# Side-chain replacements in a sulfurtransferase minibinder

The target is a sulfurtransferase from Gammaproteobacteria: MNNWNIQFAKNTAKKLNITLNKMHWKIIFCMRNFYKKYNITPSTRILLQYMKKKNIFLTSQDLFILFPNGFMKNASKISGIPVNNNCF

The starting binder, 66 residues long: MSKIEKIIEKYAPKFFRLLIKYEPELDEDAFDYLLELAFEAEDNLDEKKFKRAFKEVIKYAKEKKQ

Backbone model:
């Protein structure tokens, strides 16, 4: 966590073939803010509702388009927070 | 930090851990209700509403174990 910065996120995204745009950054910072506040990585559904209360309205399909090949896994890695395995 | 903020901070990690654990088994409307209730309680610093949300998620967890 204390080694995370914007360059770390960019390098991680590059390894995952993801070019970060403004919406990616909104998701990344929301995920980091949630983790800092509640000490747990949100599920996709919790994240969407958390972002909705901040007036950011996304669908699950939007997330899969922005972070292909496993949204939560790849978004968590880029955000520098623990990957939530969902217990399934 | 206020007394209410400290109480919410103390219980919120457990609330979200339980909610995530039982998300695959919870009814979709029940999940959304509990989540909204907790977020509203936090926004309004409403200790009673937050404790009610926490007790409800525990109740659902106990029912699923039986």
């Amino acid at each position: 966590m204390n080694n995370w910065n914007i360059q770390f996120a960019k390098n991680t995204a590059k390894k995952l073939n993801i070019t970060l745009n403004k919406m990616h950054w909104k998701i990344i910072f929301c995920m980091r803010n949630f983790y800092k506040k509640y000490n747990i990585t949100p599920s996709t559904r919790i994240l969407l509702q958390y972002m909705k209360k901040k007036n950011i309205f996304l669908t699950s399909q939007d997330l899969f388009i922005l972070f292909p090949n496993g949204f939560m896994k790849n978004a968590s890695k880029i955000s520098g927070i623990p990957v939530n395995n969902n217990c399934f | 930090m206020s007394k209410i903020e400290k109480i919410i901070e103390k219980y919120a990690p457990k609330f979200f851990r339980l909610l995530i654990k039982y998300e695959p088994e919870l009814d979709e409307d029940a999940f959304d209700y509990l989540l909204e209730l907790a977020f509203e309680a936090e926004d309004n610093l409403d200790e009673k509403k937050f404790k009610r949300a926490f007790k409800e998620v525990i109740k659902y967890a106990k029912e699923k174990k039986q």

All structures and changes in binding described here come from prediction, not measurement.

## Helix 2 and the target's basic side chains

The binder's Lys3 makes no lasting target contact, while its Glu28 packs and forms a salt bridge with the target's Arg45. Would K3E+E28D be expected to raise or lower binding?

Raise it, most likely, so this design becomes the parent sequence for further replacements. Asp28 keeps both interactions and Glu3 makes none. A shorter acid or a more negative binder may suit this basic site, but neither replacement is tested alone.

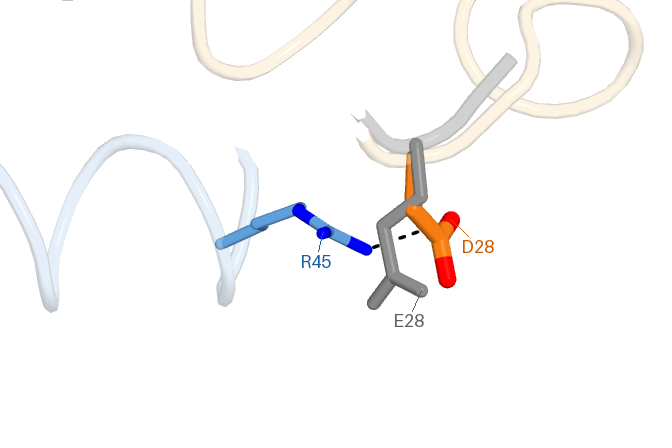
E28D beside the target's Arg45, with the old side chain gray, the new one orange and target residues blue. Here and below, any dashes link polar atoms that lie close in one sampled model; the description keeps to bonds found in a majority of the models.

The binder's Phe16 packs against the target's Phe34, Tyr38 and Ile46, and its Phe39 against Gln49, Tyr50 and Lys53. Its Asp32 pairs with Arg45, and Glu42 with Lys37 and Tyr38. How would you characterise the predicted outcome of F16E+D32L+F39K+E42K?

Greatly impaired binding, with no reliable placement on the target. Charges replace two aromatic rings and two salt bridges lose their acids, any of which could hurt.

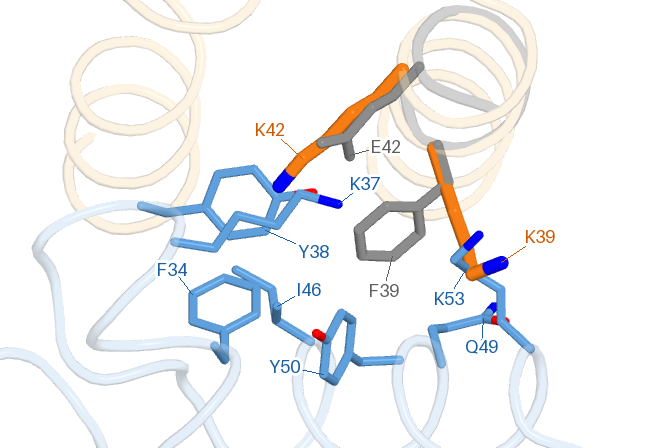
F39K and E42K laid onto the earlier design's pose, with the target's Phe34, Lys37, Tyr38, Ile46, Gln49, Tyr50 and Lys53.

Glu36, on the binder's helix 2, has no steady partner on the target. Is predicted binding preserved, improved or reduced following E36Q?

Improved, and Gln36 joins the parent sequence. It makes no steady contact either, so the interface offers no direct explanation. Removing one charge may ease repulsion along this acidic helix.

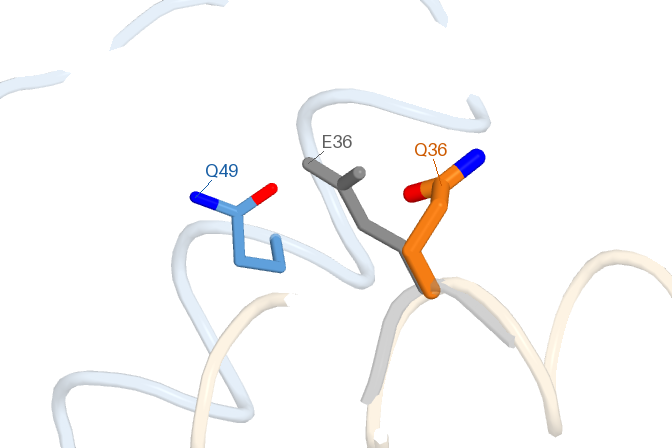
E36Q with the target's Gln49.

The binder's Leu35 rests against the target's Ile46 and Gln49. Can you tell whether L35I improves or worsens predicted binding?

It worsens it, and Leu35 stays. Ile35 keeps both partners, and the binder's Phe16 and Leu19 gain packing on Ile46, as Ile20 does on Pro42. However, its Glu42 stops packing against Lys37. Branching nearer the backbone may shift how the helices sit.

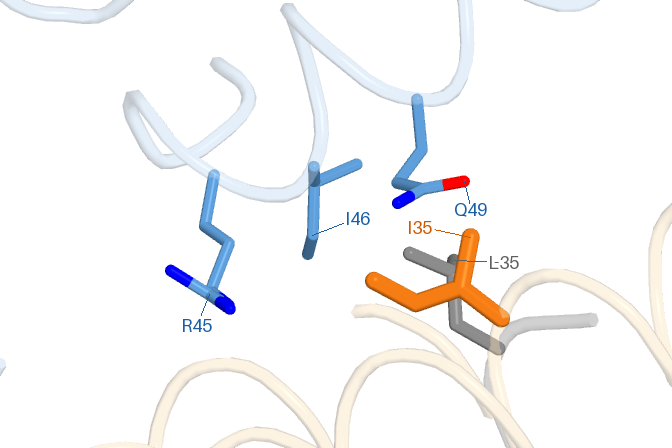
L35I with the target's Arg45, Ile46 and Gln49.

## The two helices, from the target's Ile40 loop to Lys53

The binder's Ile20 touches the target's Ile40 and Ile46, and Leu35 touches Ile46 and Gln49. Is the I20K+L35I design predicted to lose or gain affinity?

Neither, and the parent sequence stands. Ile35 behaves as before, while Lys20 keeps both packing partners and adds hydrogen bonds to the target's Thr41 backbone and Asn84. Since L35I alone scores a loss, lysine appears to compensate, probably by combining a greasy stem with a polar tip.

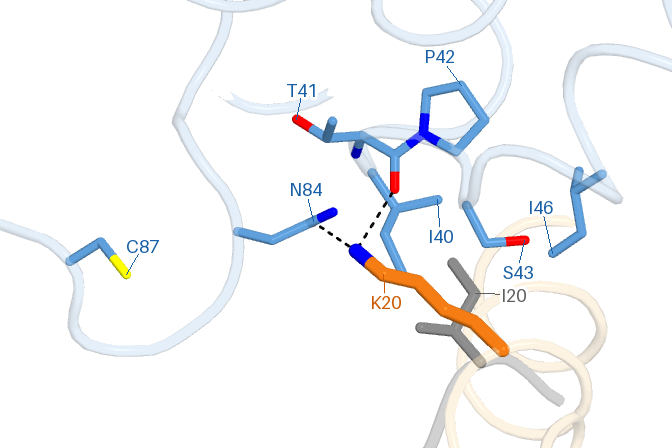
I20K with the target's Ile40, Thr41, Pro42, Ser43, Ile46, Asn84 and Cys87.

The binder's Phe16 and Phe39 cover the target's aromatic residues, its Glu23 hydrogen-bonds to Ser43, and its Asp28 pairs with Arg45. Would F16L+E23Y+D28K+F39W be expected to raise or lower binding?

Lower it sharply, most likely. No trustworthy complex emerges. Lys28 would face a like charge, and resizing both phenylalanines may spoil the packing, though the effects cannot be separated.

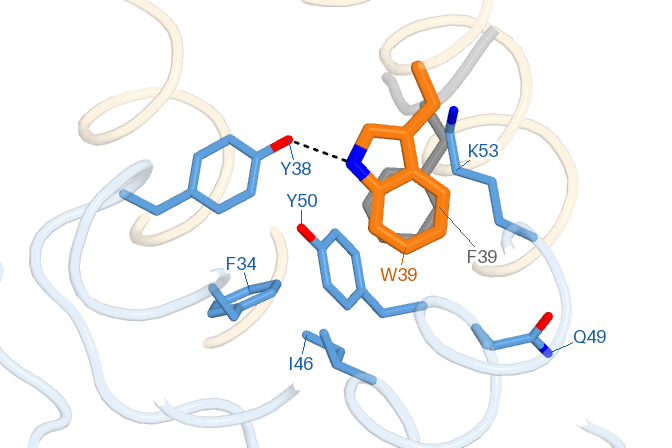
F39W with the target's Phe34, Tyr38, Ile46, Gln49, Tyr50 and Lys53.

The binder's Glu42 forms a salt bridge with the target's Lys37 and a hydrogen bond with Tyr38, packing on both, while Asp43 pairs with Lys53. What is the predicted outcome of E42T+D43E?

Severely impaired binding. Thr42 holds only Tyr38, and Glu43 merely grazes the two lysines, so both salt bridges disappear. The binder's Ala12 and Pro13 also leave Tyr38, and its Ile20 trades Ile40 for Ser43. These acids may together help position the whole binder.

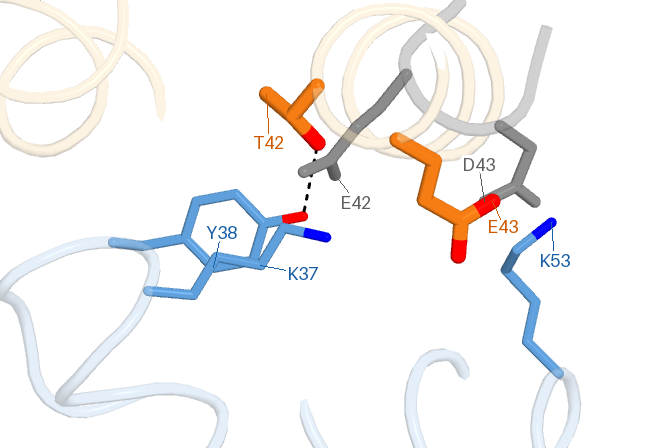
E42T and D43E with the target's Lys37, Tyr38 and Lys53.

## Helix 1 near the target's Tyr38

The binder's Glu9 has no persistent target contact. Is binding expected to be preserved, improved or reduced following E9Q?

Preserved, and Glu9 is kept. Gln9 also finds no partner, although the binder's Pro13 now touches the target's Asn39. The charge here seems to matter little.

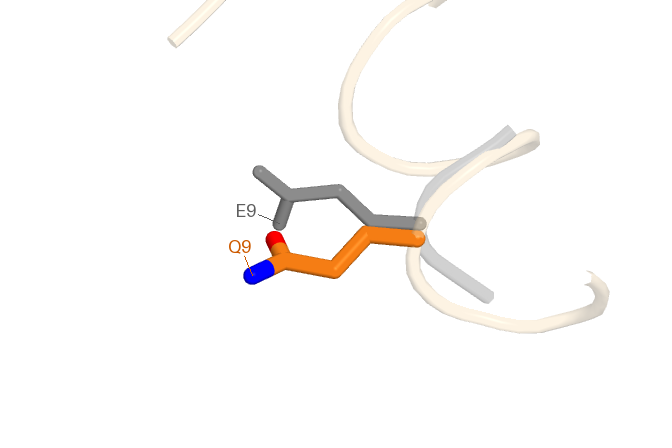
E9Q, with no target residue near enough to draw.

The binder's Pro13 lies against the ring of the target's Tyr38. Does P13A improve or worsen predicted binding?

It worsens it considerably, so Pro13 stays. Ala13 still touches Tyr38, and the binder's Glu9 now reaches Lys37, so the contacts do not explain the drop. Proline may shape helix 1 in a way that suits this particular sequence.

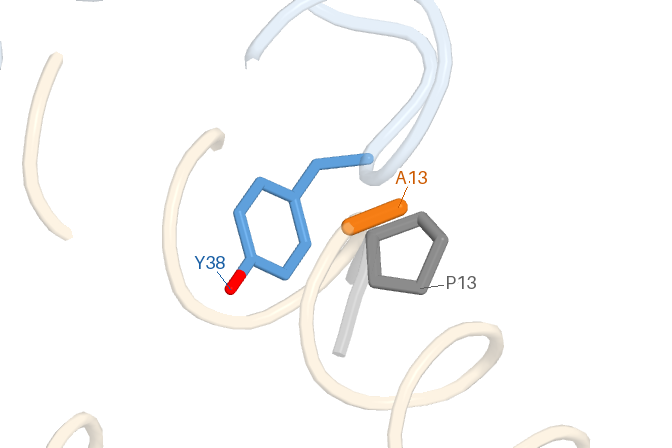
P13A with the target's Tyr38.

## Around the target's Arg45 and Ile46

The binder's Leu35 packs on the target's Ile46 and Gln49, and Asp43 pairs with Lys53. Its Leu37 and Phe50 have no steady target contact. Would L35I+L37K+D43E+F50I lose or gain predicted affinity?

It would lose a great deal, and the model cannot place it with confidence. The binder's Leu37 and Phe50 may support its own core. D43E also appears in the earlier design that loses the Lys53 salt bridge, but is never tested alone.

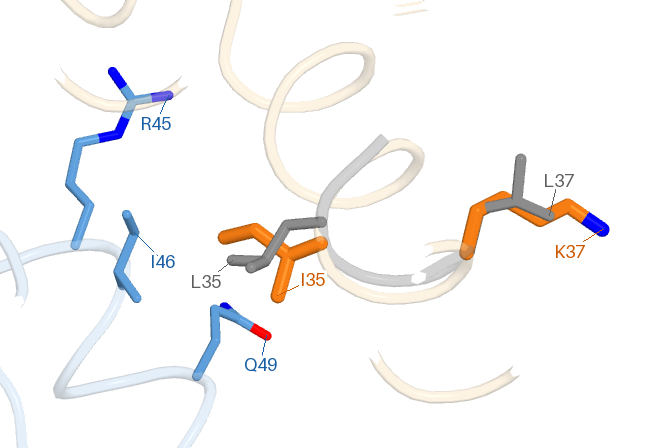
L35I and L37K with the target's Arg45, Ile46 and Gln49.

The binder's Arg17 and Ile20 share the target's Ile40, with Ile20 also touching Ile46. Its Glu23 bonds to Ser43, and Glu42 to Lys37 and Tyr38. Would R17Y+I20Y+E23R+E42L be expected to raise or lower binding?

Lower it greatly, most likely, with no dependable binding mode. Two tyrosines may crowd the target's loop, Arg23 brings positive charge near Arg45, and Leu42 can form neither of glutamate's polar interactions.

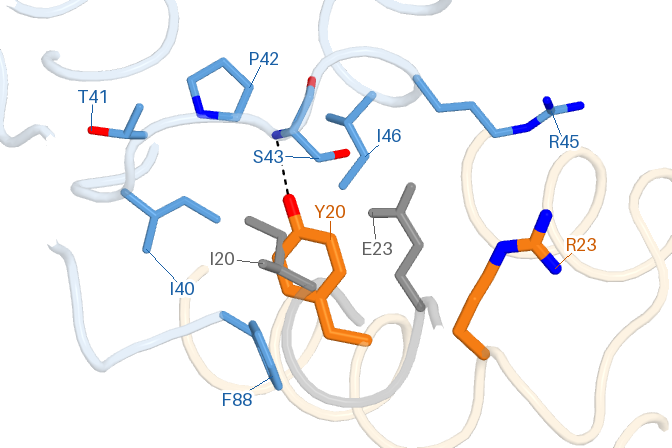
I20Y and E23R with the target's Ile40, Thr41, Pro42, Ser43, Arg45, Ile46 and Phe88.

Those same binder residues, Arg17, Ile20, Glu23 and Glu42, engage the target's Ile40, Ile46, Ser43, Lys37 and Tyr38. How would you characterise the predicted outcome of R17F+I20R+E23Q+E42D?

Strongly impaired binding, although many contacts survive. Phe17 keeps Ile40, Gln23 keeps Ser43, and Asp42 keeps the salt bridge and hydrogen bond. Arg20 bonds to the target's Thr41 backbone and touches Ser43 and Asn84, but leaves both isoleucines. That lost nonpolar packing may contribute, though no single replacement can be blamed.

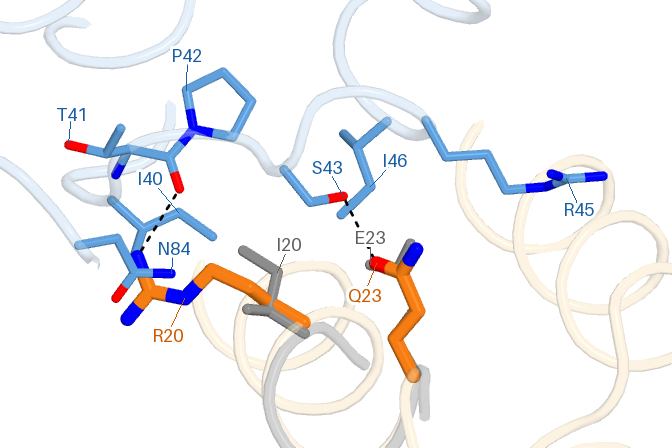
I20R and E23Q with the target's Ile40, Thr41, Pro42, Ser43, Arg45, Ile46 and Asn84.

The binder's Asp28 packs against the target's Arg45 and pairs with its charge. Is predicted binding preserved, improved or reduced following D28W?

Reduced. Trp28 still lies against Arg45 but cannot form a salt bridge. Tryptophan often stacks well with arginine, yet this site seems to prefer an opposite charge.

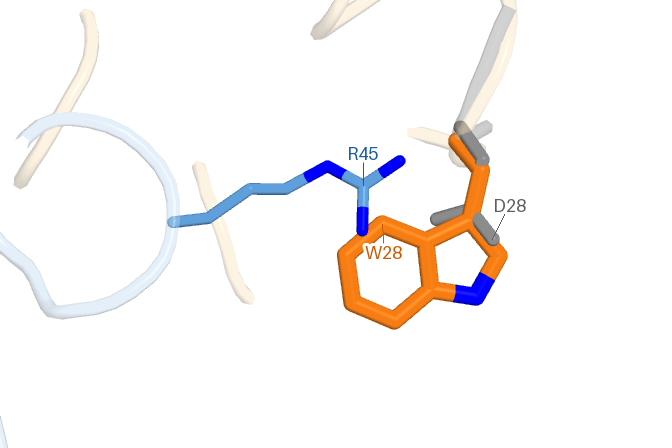
D28W with the target's Arg45.

The binder's Phe16 packs on the target's Phe34 and Tyr38, Ile20 and Leu35 flank Ile46, and Glu42 holds Lys37 and Tyr38. Can you tell whether F16V+I20M+L35F+E42R improves or worsens predicted binding?

It worsens it drastically, leaving the binder's position uncertain. Val16 could leave a cavity, Phe35 could crowd the interface, and Arg42 would repel the target's Lys37.

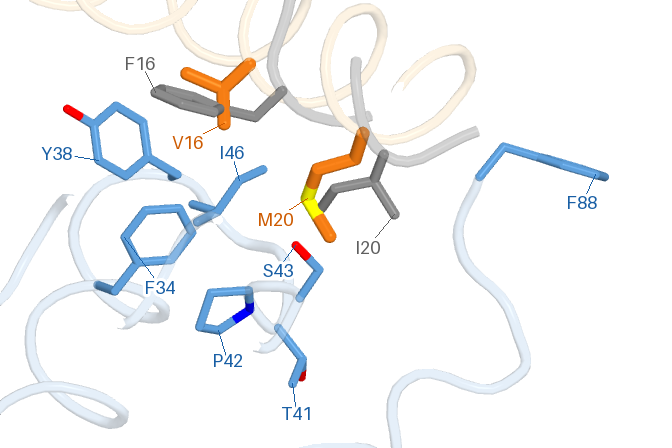
I20M and F16V with the target's Phe34, Tyr38, Thr41, Pro42, Ser43, Ile46 and Phe88.

The binder's Asp28, Phe31 and Leu35 together cover the target's Arg45, Ile46 and Gln49, while Glu42 engages Lys37 and Tyr38. Is D28A+F31V+L35A+E42A predicted to lose or gain affinity?

It is predicted to lose affinity. Ala28 and Val31 touch only Arg45, Ala35 just brushes Gln49, and Ala42 hardly reaches Tyr38. Two salt bridges go, but the binder's Phe16 and Leu19 gain Ile46, and Ile20 gains Pro42. Small side chains may allow repacking, which could explain why the loss is not larger.

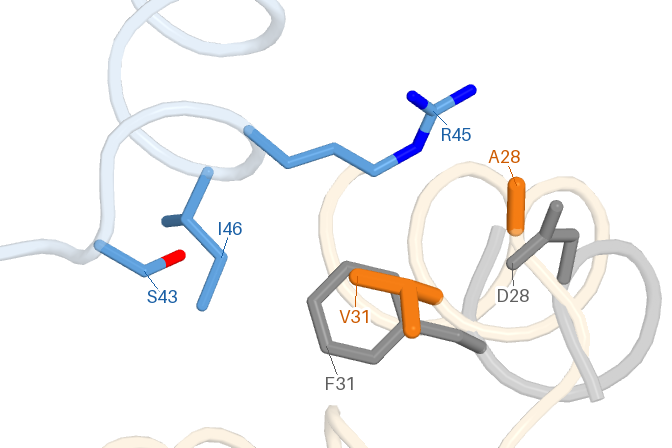
F31V and D28A with the target's Ser43, Arg45 and Ile46.

The binder's Phe31 spans the target's Arg45 and Ile46. Would F31I be expected to raise or lower binding?

Lower it, most likely. Like valine, Ile31 keeps Arg45 but misses Ile46, which the binder's Leu19 now touches. The phenyl ring's reach is probably needed to cover both.

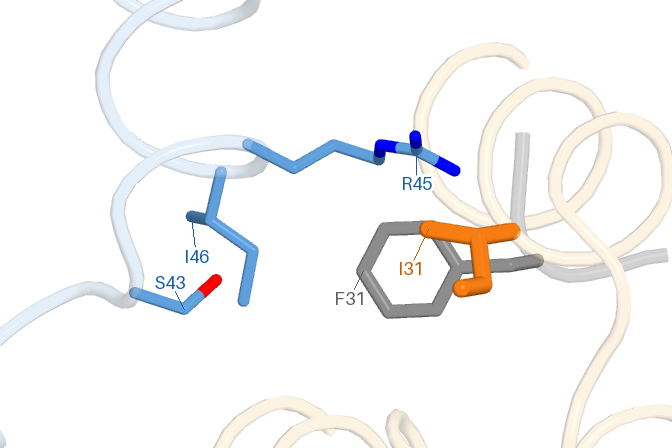
F31I with the target's Ser43, Arg45 and Ile46.

## The binder's connecting loop and helix 1 face

Asp27, in the loop before the binder's helix 2, makes no steady target contact. What is the predicted outcome of D27S?

Greatly impaired binding, and the parent sequence again stands. Ser27 has no target partner either, so contacts do not account for this. Aspartate may help organise the loop leading into the binder's Asp28.

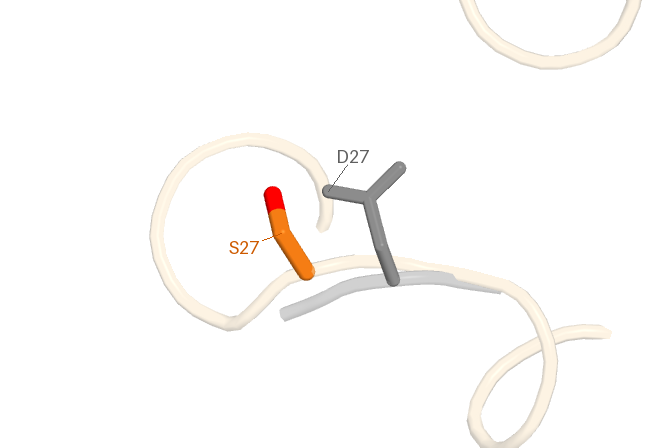
D27S, with no target residue within drawing range.

The binder's Pro13 touches the target's Tyr38, Ile20 touches Ile40 and Ile46, and Leu35 touches Ile46 and Gln49. Its Ala53, on helix 3, has no steady target contact. Is predicted binding preserved, improved or reduced following P13A+I20K+L35I+A53L?

Improved, and all four replacements enter the parent sequence. Ala13 and Ile35 keep their predecessors' partners, and Leu53 has none. Lys20 packs on Ile40 and hydrogen-bonds to the Thr41 backbone and Asn84. The binder's Phe16 and Leu19 gain Ile46, and Glu9 packs on Lys37 as Glu42 stops doing so.

P13A and L35I are each unfavorable alone, and I20K+L35I is neutral, so the effects evidently depend on context. Leu53 might adjust the binder's core to suit the others, but it is never tested separately.

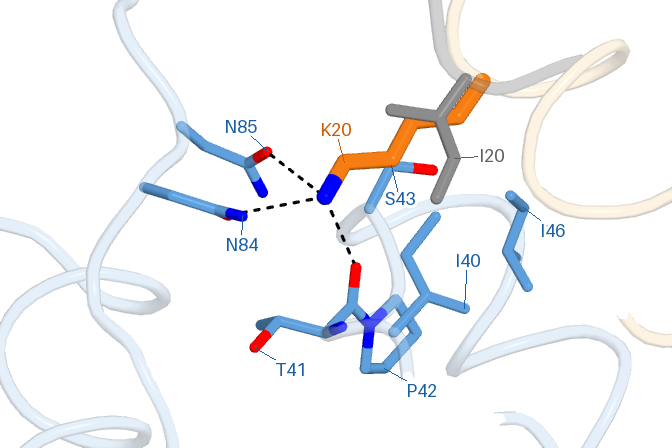
I20K with the target's Ile40, Thr41, Pro42, Ser43, Ile46, Asn84 and Asn85.

The binder's Glu9 now packs against the target's Lys37, while Lys14 has no steady partner. Does E9Q+K14E improve or worsen predicted binding?

Neither; it looks neutral and is not carried forward. Gln9 keeps the packing and adds a hydrogen bond to the Lys37 backbone, while Glu14 makes no lasting contact. A bond at the interface's edge may gain little over bonding to water.

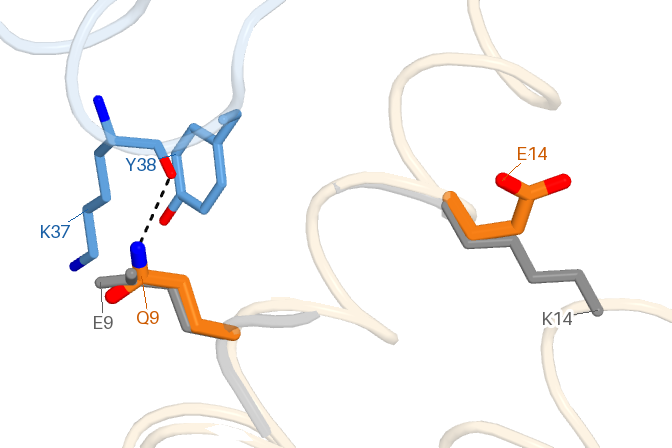
E9Q and K14E with the target's Lys37 and Tyr38.

## The complex as a whole

The best design carries K3E+P13A+I20K+E28D+L35I+E36Q+A53L. It has a confidently modelled interface and is predicted to bind far better than the starting binder.

Its sequence: MSEIEKIIEKYAAKFFRLLKKYEPELDDDAFDYLIQLAFEAEDNLDEKKFKRLFKEVIKYAKEKKQ

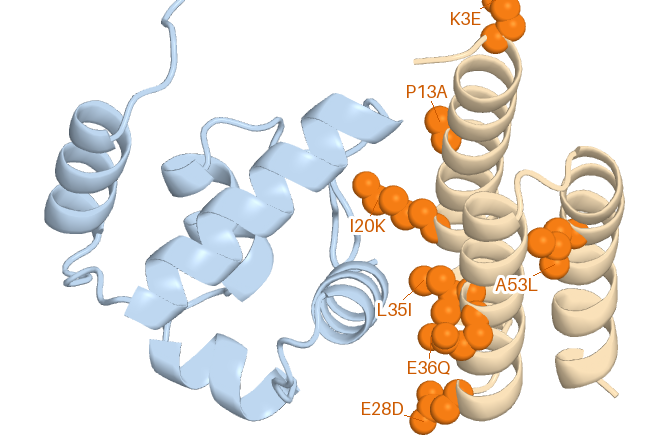
The whole final complex, with the target pale blue, the binder pale orange and side chains that differ from the start as orange spheres.

The predictions favor a nonpolar centre around the target's Phe34, Tyr38, Ile46 and Tyr50, covered by the binder's Phe16, Leu19, Phe31, Ile35 and Phe39. Phe31 has the most direct support, since isoleucine there does worse. Phe16 and Phe39 change only in groups, all with large predicted losses.

Around this centre, the predictions favor acids facing the target's positive charges: Asp28 for Arg45, Glu42 for Lys37 and the Tyr38 hydrogen bond, and Asp43 for Lys53. The binder's Glu23 and Asp32 add hydrogen bonds to Ser43 and Gln49. At binder position 20, lysine offers both packing on Ile40 and bonds to Thr41 and Asn84. Away from direct contact, Asp27 and Gln36 are preferred.

Ala13, Lys20, Ile35 and Leu53 are favored as a set and are best kept together. The predictions argue against removing or reversing the salt-bridging acids, shrinking the phenylalanines or replacing them with charges, and assuming that a binder residue is free to change because it does not touch the target.